Q: What is the starting design, and what is its target?

A: It is a nanobody against a bacterial ribbon-helix-helix protein with a CopG domain. The structures and binding effects discussed here are all computed, not measured.

Target: MSTLSVPLTRNLEDIVNSFVKKGYASNKAEVMRKALVFLAEEEAVQEVLRAEKELLEGKILRGDIRKIMSKMP

Starting nanobody: EVQLVESGGGLVQTGDSLRLSCAASGSTISDYMNAWFRQAPGKQRELVARVRALGLIDYADFAKVRFTISRDTAKQTVYLQMSSLRPEDTAVYYCAVVLVLSLYWGQGTQVTVSS

The two are predicted to dock like this:
């Protein structure tokens, strides 16, 4: 387990506090952990969609296609 | 490590219902995001539905009314219930799980909807 110190703007601080008050998370650290998970999931999906768009549009060199296909069936 | 096997595809008629299953091994499905994608020939693979690790469910616009994603943690299985099927739903359907920043895919199951 490791700890990360994250300075927050006032707007971000208000958002974190609101999530705790609404019961979305039990504490501020949990809000941050949930946000990180959410971001990672979104990036994984968006990476696939970007690669599919580039492949369909024919912009990917033949040498690169095996690299892209290893991320997809 | 993680293995996903889809089943339940087939040939059906417009208006029919069909339930796809995705059996998972090598991980606990409730710990990760589970998703269904589909790909018709010559088209971009697209997200159909997902259940995030934290429980929130998202659907593509075309799926919001007609499709339902669910999971059974006791069976380690993710489902896609499809209703009111149309020829435009014809595609290979893939289940996926997100581990950290990587997607793991099943082999896909074909769904063909005839008029």
């Amino acid at each position: 387990m490791s700890t990360l110190s994250v300075p927050l703007t006032r707007n971000l601080e208000d958002i974190v506090n609101s999530f705790v008050k609404k019961g979305y998370a039990s504490n501020k650290a949990e809000v941050m952990r949930k946000a990180l998970v959410f971001l990672a999931e979104e990036e994984a999906v968006q990476e696939v969609l970007r690669a599919e768009k580039e492949l369909l549009e024919g912009k990917i060199l033949r040498g690169d296609i095996r690299k892209i296909m290893s991320k997809m069936p | 490590e993680v293995q996903l096997v889809e089943s339940g595809g087939g040939l059906v008629q417009t208006g029919d219902s069909l339930r796809l299953s995705c059996a998972a091994s090598g991980s606990t499905i409730s710990d990760y995001m589970n998703a269904w994608f589909r790909q018709a020939p010559g088209k971009q693979r697209e997200l159909v539905a997902r259940v995030r690790a934290l429980g929130l469910i998202d659907y593509a616009d075309f799926a919001k009314v007609r499709f339902t994603i669910s999971r059974d943690t006791a069976k380690q299985t993710v489902y896609l219930q499809m209703s009111s099927l149309r020829p435009e739903d014809t595609a290979v359907y893939y289940c996926a799980v997100v581990l950290v920043l990587s997607l793991y895919w099943g082999q896909g199951t074909q769904v063909t909807v005839s008029s």

Q: How does it sit?

A: Mostly along a helical stretch of the target. With each chain numbered sequentially, CDR2's Arg50 forms a salt bridge with target Glu42, and Arg52 with target Glu41 and Glu42. CDR3 rests against target Ala40, Ala44 and Val48, while the framework reaches target Glu52 and Pro73.

Q: If the nanobody acquires Arg50 to Gly and Leu103 to Tyr, which way does binding move?

A: Downward, the prediction says, so neither is kept. The mutant has no reliable pose. Glycine cannot replace the salt bridge to target Glu42, and tyrosine brings a polar tip to where leucine meets target Val48. Either could be responsible.

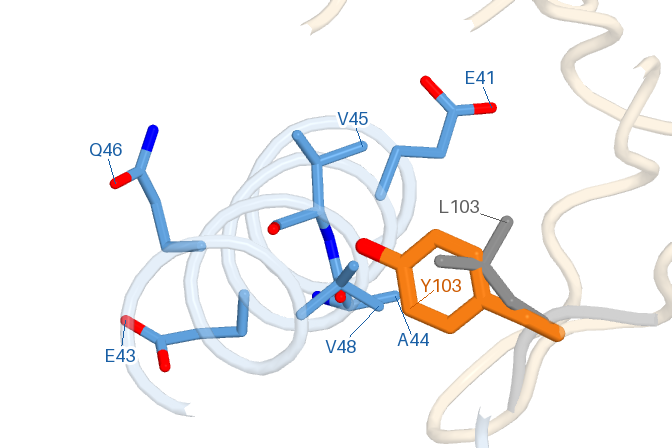
Leu103 to Tyr, overlaid on the earlier pose near target Ala44, Val45 and Val48, with the old side chain gray, the new one orange and target residues blue. In every panel, a dashed line is a polar contact in that particular model; the text goes by what most predictions agree on, which may be fewer bonds.

Q: What happens with Leu56 to Phe and Val100 to Ile?

A: Predicted binding is roughly unchanged, and the starting design stays. Position 56 trades target Phe38 for target Tyr24, perhaps an even exchange of aromatic partners. Either side chain at 100 only grazes target Ala40.

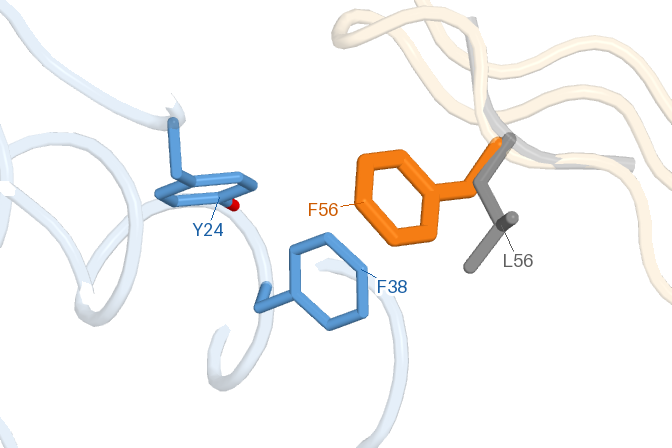
Leu56 to Phe, with target Tyr24 and Phe38.

Q: Is the mutant with Val100 to Gly and Leu103 to Trp the better binder?

A: Yes, it is predicted better and becomes the best design so far. Where leucine meets only target Val48, tryptophan covers target Ala44, Val45 and Val48 and hydrogen-bonds to that alanine's backbone. A broad ring plausibly suits this hydrophobic patch, though Gly100, which has no lasting contact, may contribute too.

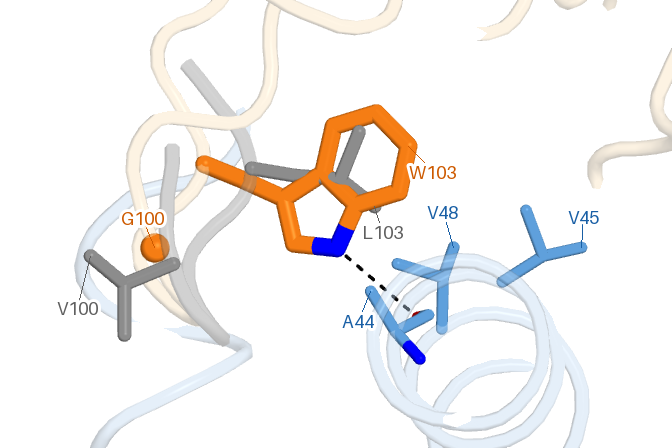
Leu103 to Trp and Val100 to Gly, with target Ala44, Val45 and Val48.

Q: Do Arg50 to Ala, Leu54 to Tyr and Leu101 to Val weaken it?

A: Yes, the modelled binding is weaker, and all three are dropped. Tyr54 adds target Val37 to its contact with target Lys34, and Val101 settles against target Ala40. But the salt bridge from position 50 disappears, the pose shifts, and the framework loses contacts with target Glu52. These losses probably outweigh the added packing.

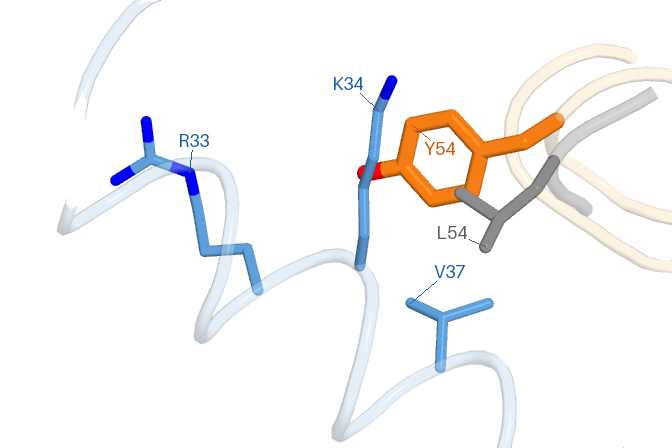
Leu54 to Tyr, with the old binder overlaid on the new pose near target Arg33, Lys34 and Val37.

Q: True or false: Met33 to Leu with Trp103 to Leu favors binding.

A: False; the pair is predicted to disfavor it and is discarded. Met33 lies against target Glu41 and Val45, and Trp103 covers the hydrophobic patch. Both shrink, but without a dependable pose, contacts cannot explain the result.

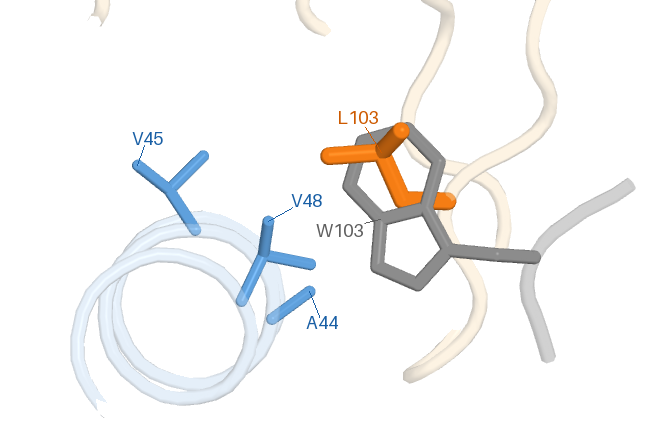
Trp103 to Leu, with target Ala44, Val45 and Val48.

Q: Suppose we introduce Leu54 to Phe with Trp103 to Leu. What follows?

A: Computed binding stays about level, so neither is adopted. Leu103 keeps target Val45 and Val48 but loses the hydrogen bond, while Phe54 extends from target Lys34 to Val37. The gain may offset the loss.

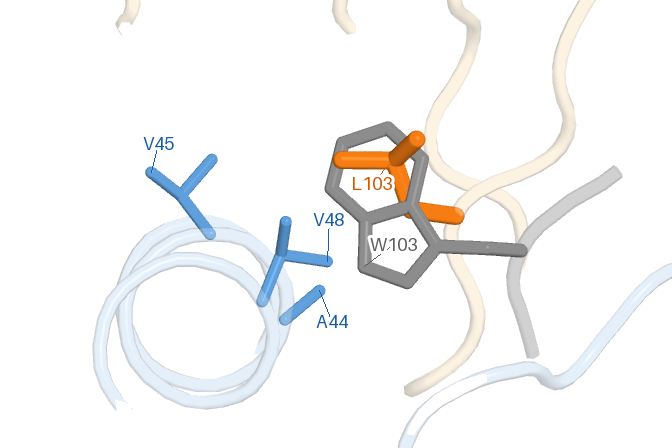
Trp103 to Leu, beside target Ala44, Val45 and Val48.

Q: If the best design so far acquires Leu54 to Glu, Leu99 to Arg and Trp103 to Leu, where does binding go?

A: Probably nowhere; the prediction is about flat, and nothing is kept. Glu54 only brushes target Lys34 despite their opposite charges, position 99 still has no steady partner, and Leu103 skims the patch. These thinner contacts do not explain the level result.

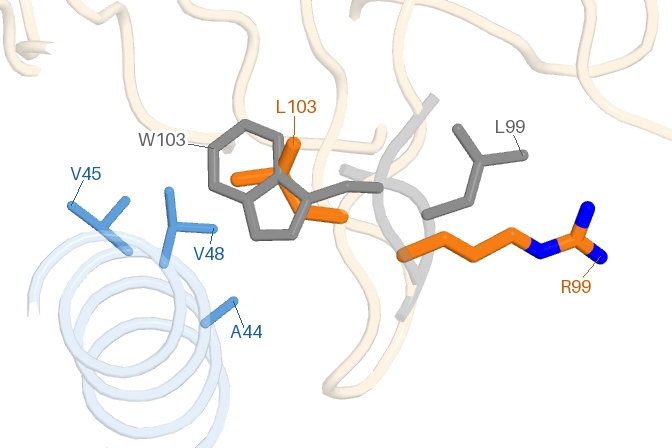
Trp103 to Leu and Leu99 to Arg, with target Ala44, Val45 and Val48.

Q: What happens with Arg52 to Leu, Ser102 to Glu and Trp103 to Ile?

A: Predicted binding gets weaker, and the mutant, which has no trustworthy pose, is set aside. Arg52 lies against target Phe38 and pairs with both glutamates, a charge pairing leucine cannot supply. Adding Glu102 near an acidic helix, or shrinking Trp103, could also matter.

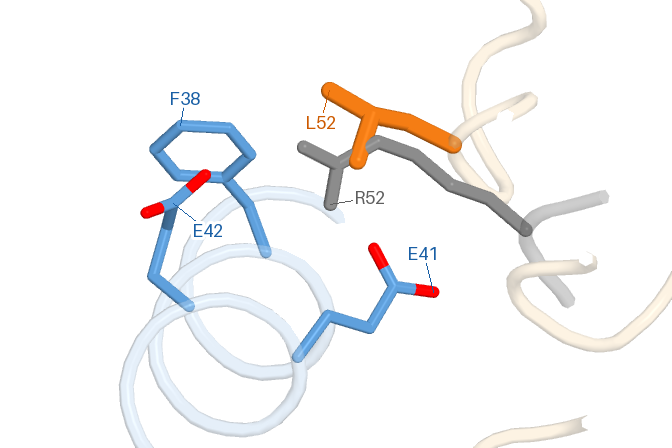
Arg52 to Leu, with target Phe38, Glu41 and Glu42.

Q: Is the mutant with Arg52 to Asn, Ala53 to Ile and Trp103 to Ile better?

A: No, it is predicted worse and is dropped, again with an uncertain pose. Asparagine is polar but short and neutral, so it probably cannot stand in for arginine. Ile53 might also disturb the backbone hydrogen bond that Ala53 makes to target Glu41, and Ile103 offers the patch less surface.

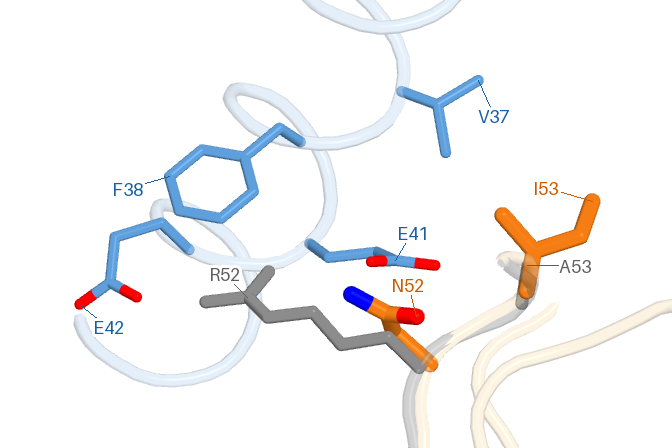
Arg52 to Asn and Ala53 to Ile, overlaid on the earlier pose near target Val37, Phe38, Glu41 and Glu42.

Q: Do Ala53 to Arg, Leu54 to Tyr and Trp103 to Leu make a weaker binder?

A: Stronger, in fact, by prediction, and all three carry forward. Arg53 keeps the backbone hydrogen bond to target Glu41, and both it and Tyr54 now lean on target Val37. Arg52 gains a hydrogen bond to the backbone of target Phe38. Leu103 touches the patch only lightly, so the benefit probably comes from CDR2.

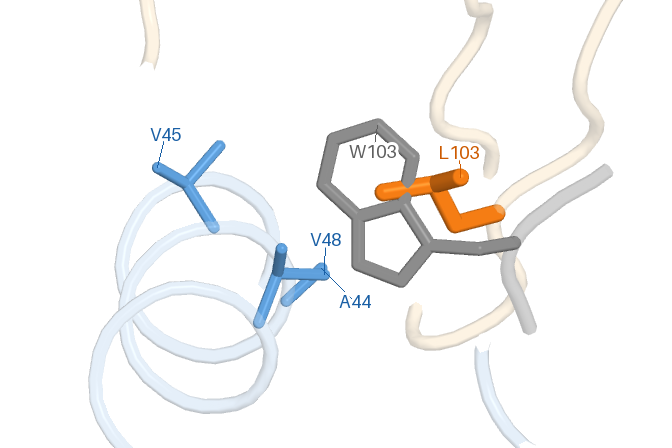
Trp103 to Leu, near target Ala44, Val45 and Val48.

Q: True or false: Tyr54 to Trp with Gly100 to Leu favors binding.

A: False; computed binding falls, and neither stays. Trp54 meets the same target Lys34 and Val37 as tyrosine, and Leu100, like glycine, hardly reaches target Ala40. The extra bulk finds no new partner, but the contacts leave the decline unexplained.

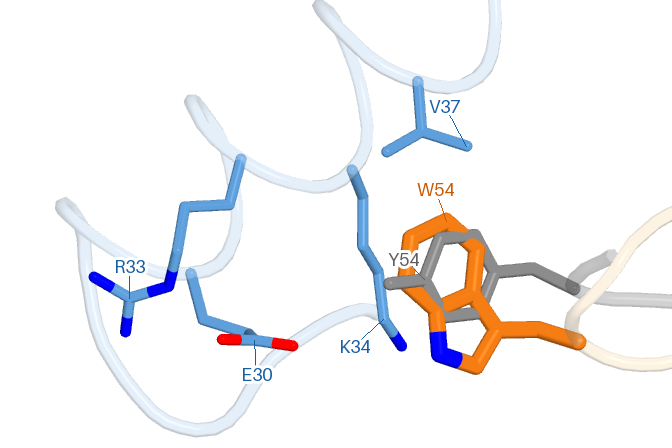
Tyr54 to Trp, with target Glu30, Arg33, Lys34 and Val37.

Q: Suppose we introduce Arg50 to Ile and Arg53 to Tyr. What then?

A: Predicted binding decreases sharply, and both are discarded. No convincing pose emerges. Two positive charges vanish beside target Glu41 and Glu42, one of them a salt-bridge partner, which likely spoils the match to this acidic surface.

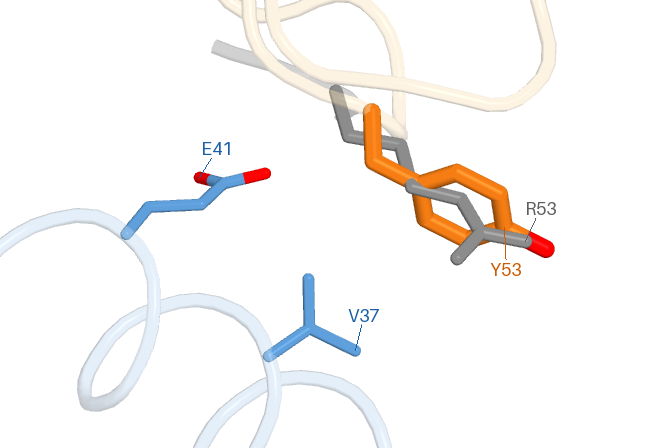
Arg53 to Tyr, with target Val37 and Glu41.

Q: With Arg50 to Phe, Arg52 to Phe and Leu103 to Val, which way does binding move?

A: Far downward in the model, so none is kept. The pose is unreliable here too. Phenyl rings cannot form the arginines' salt bridges, presumably leaving the target's glutamates without partners. Valine also shortens an already light contact at 103.

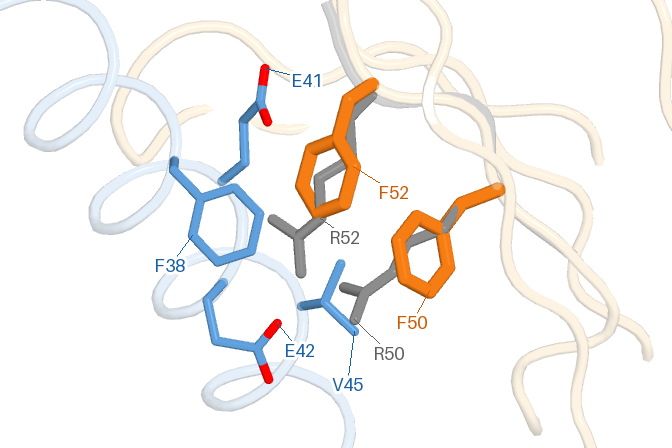
Arg52 to Phe and Arg50 to Phe, overlaid on the earlier pose near target Phe38, Glu41, Glu42 and Val45.

Q: What happens with Met33 to Leu, Val98 to Ala and Ser102 to His?

A: Predicted binding improves, making this the best design so far. His102 hydrogen-bonds to target Glu47, where serine has no steady contact. Leu33 still meets target Glu41. Ala98 loosens its hold on target Ala44, while Leu103 settles onto target Ala44 and Val45, perhaps using the freed room. No single mutation can take the credit.

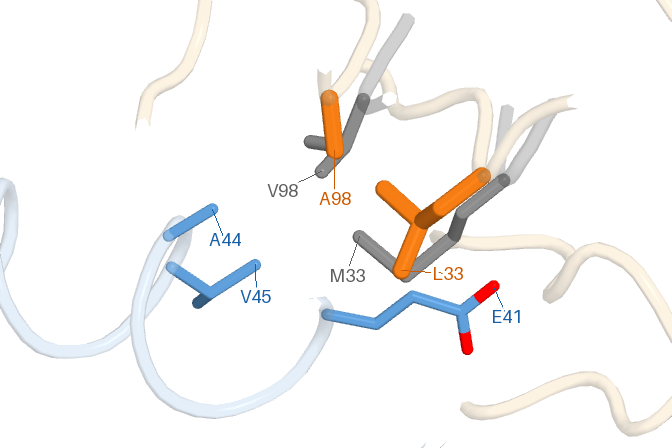
Met33 to Leu and Val98 to Ala, with target Glu41, Ala44 and Val45.

Q: Is the mutant with Arg52 to Gly, Arg53 to Gln and His102 to Thr better?

A: No, it is predicted worse and is not retained. Gly52 gives up both salt bridges and the contacts with target Phe38, and Thr102 loses the hydrogen bond to target Glu47. Gln53 preserves that position's contacts, so the other two are likelier causes.

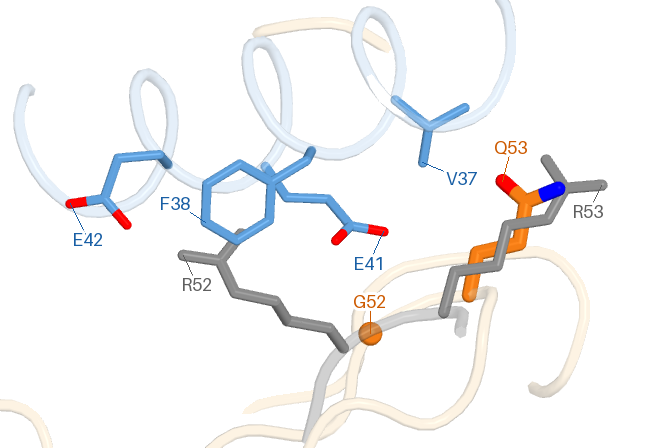
Arg52 to Gly and Arg53 to Gln, with target Val37, Phe38, Glu41 and Glu42.

Q: Do Tyr32 to His and Leu101 to Ile weaken binding?

A: They strengthen it, according to the prediction, and both are kept. Ile101 retains target Ala40 and adds target Glu43, so its branching may fit the helix better. His32 just reaches target Glu41, whereas tyrosine has no steady contact.

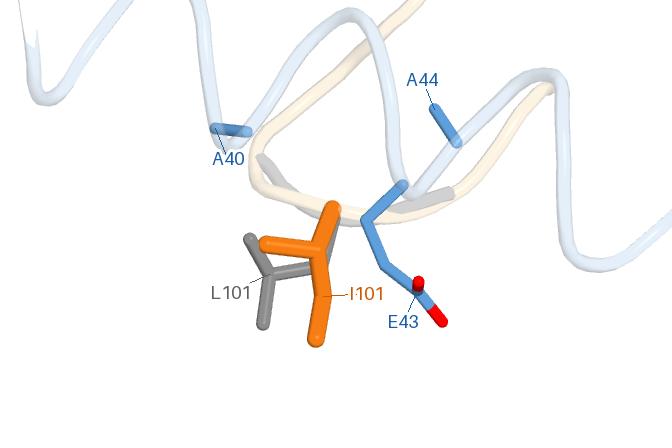
Leu101 to Ile, with target Ala40, Glu43 and Ala44.

Q: Which design is best overall?

A: That last mutant, which is predicted to bind far better than the start, with a moderately confident interface. It carries His32, Leu33, Arg53, Tyr54, Ala98, Gly100, Ile101, His102 and Leu103.

Final nanobody: EVQLVESGGGLVQTGDSLRLSCAASGSTISDHLNAWFRQAPGKQRELVARVRRYGLIDYADFAKVRFTISRDTAKQTVYLQMSSLRPEDTAVYYCAVALGIHLYWGQGTQVTVSS

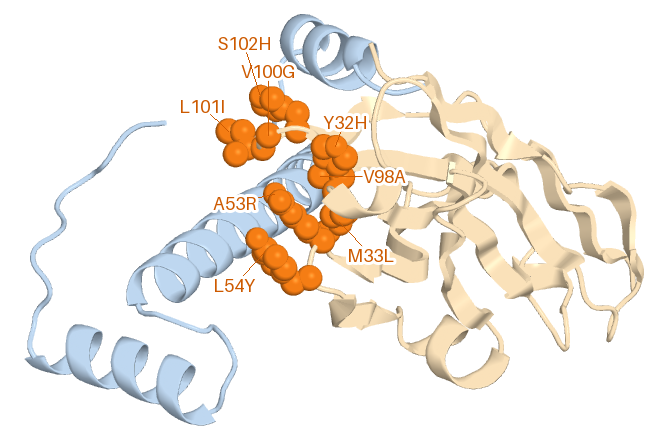
The final complex, with the target pale blue, the binder pale orange and side chains that differ from the start as orange spheres.

Q: So what does this target want from a binder?

A: Most consistently, the predictions favor arginines at 50 and 52, facing target Glu41 and Glu42. Every mutant replacing either fares worse, though always alongside other mutations.

They also favor long or aromatic side chains, Arg53 and Tyr54, over target Val37; a hydrogen-bonding His102 toward target Glu47; and hydrophobic packing from Ile101 on target Ala40 and from leucine or tryptophan at 103 on target Ala44, Val45 and Val48. The framework's Gln44, Arg45, Tyr94 and Trp105 cover target Glu52, Pro73 and Val48, but are never varied.

The predictions give no support for extra bulk at 100 or tryptophan at 54. Above all, they argue against neutral side chains in place of the two salt-bridging arginines.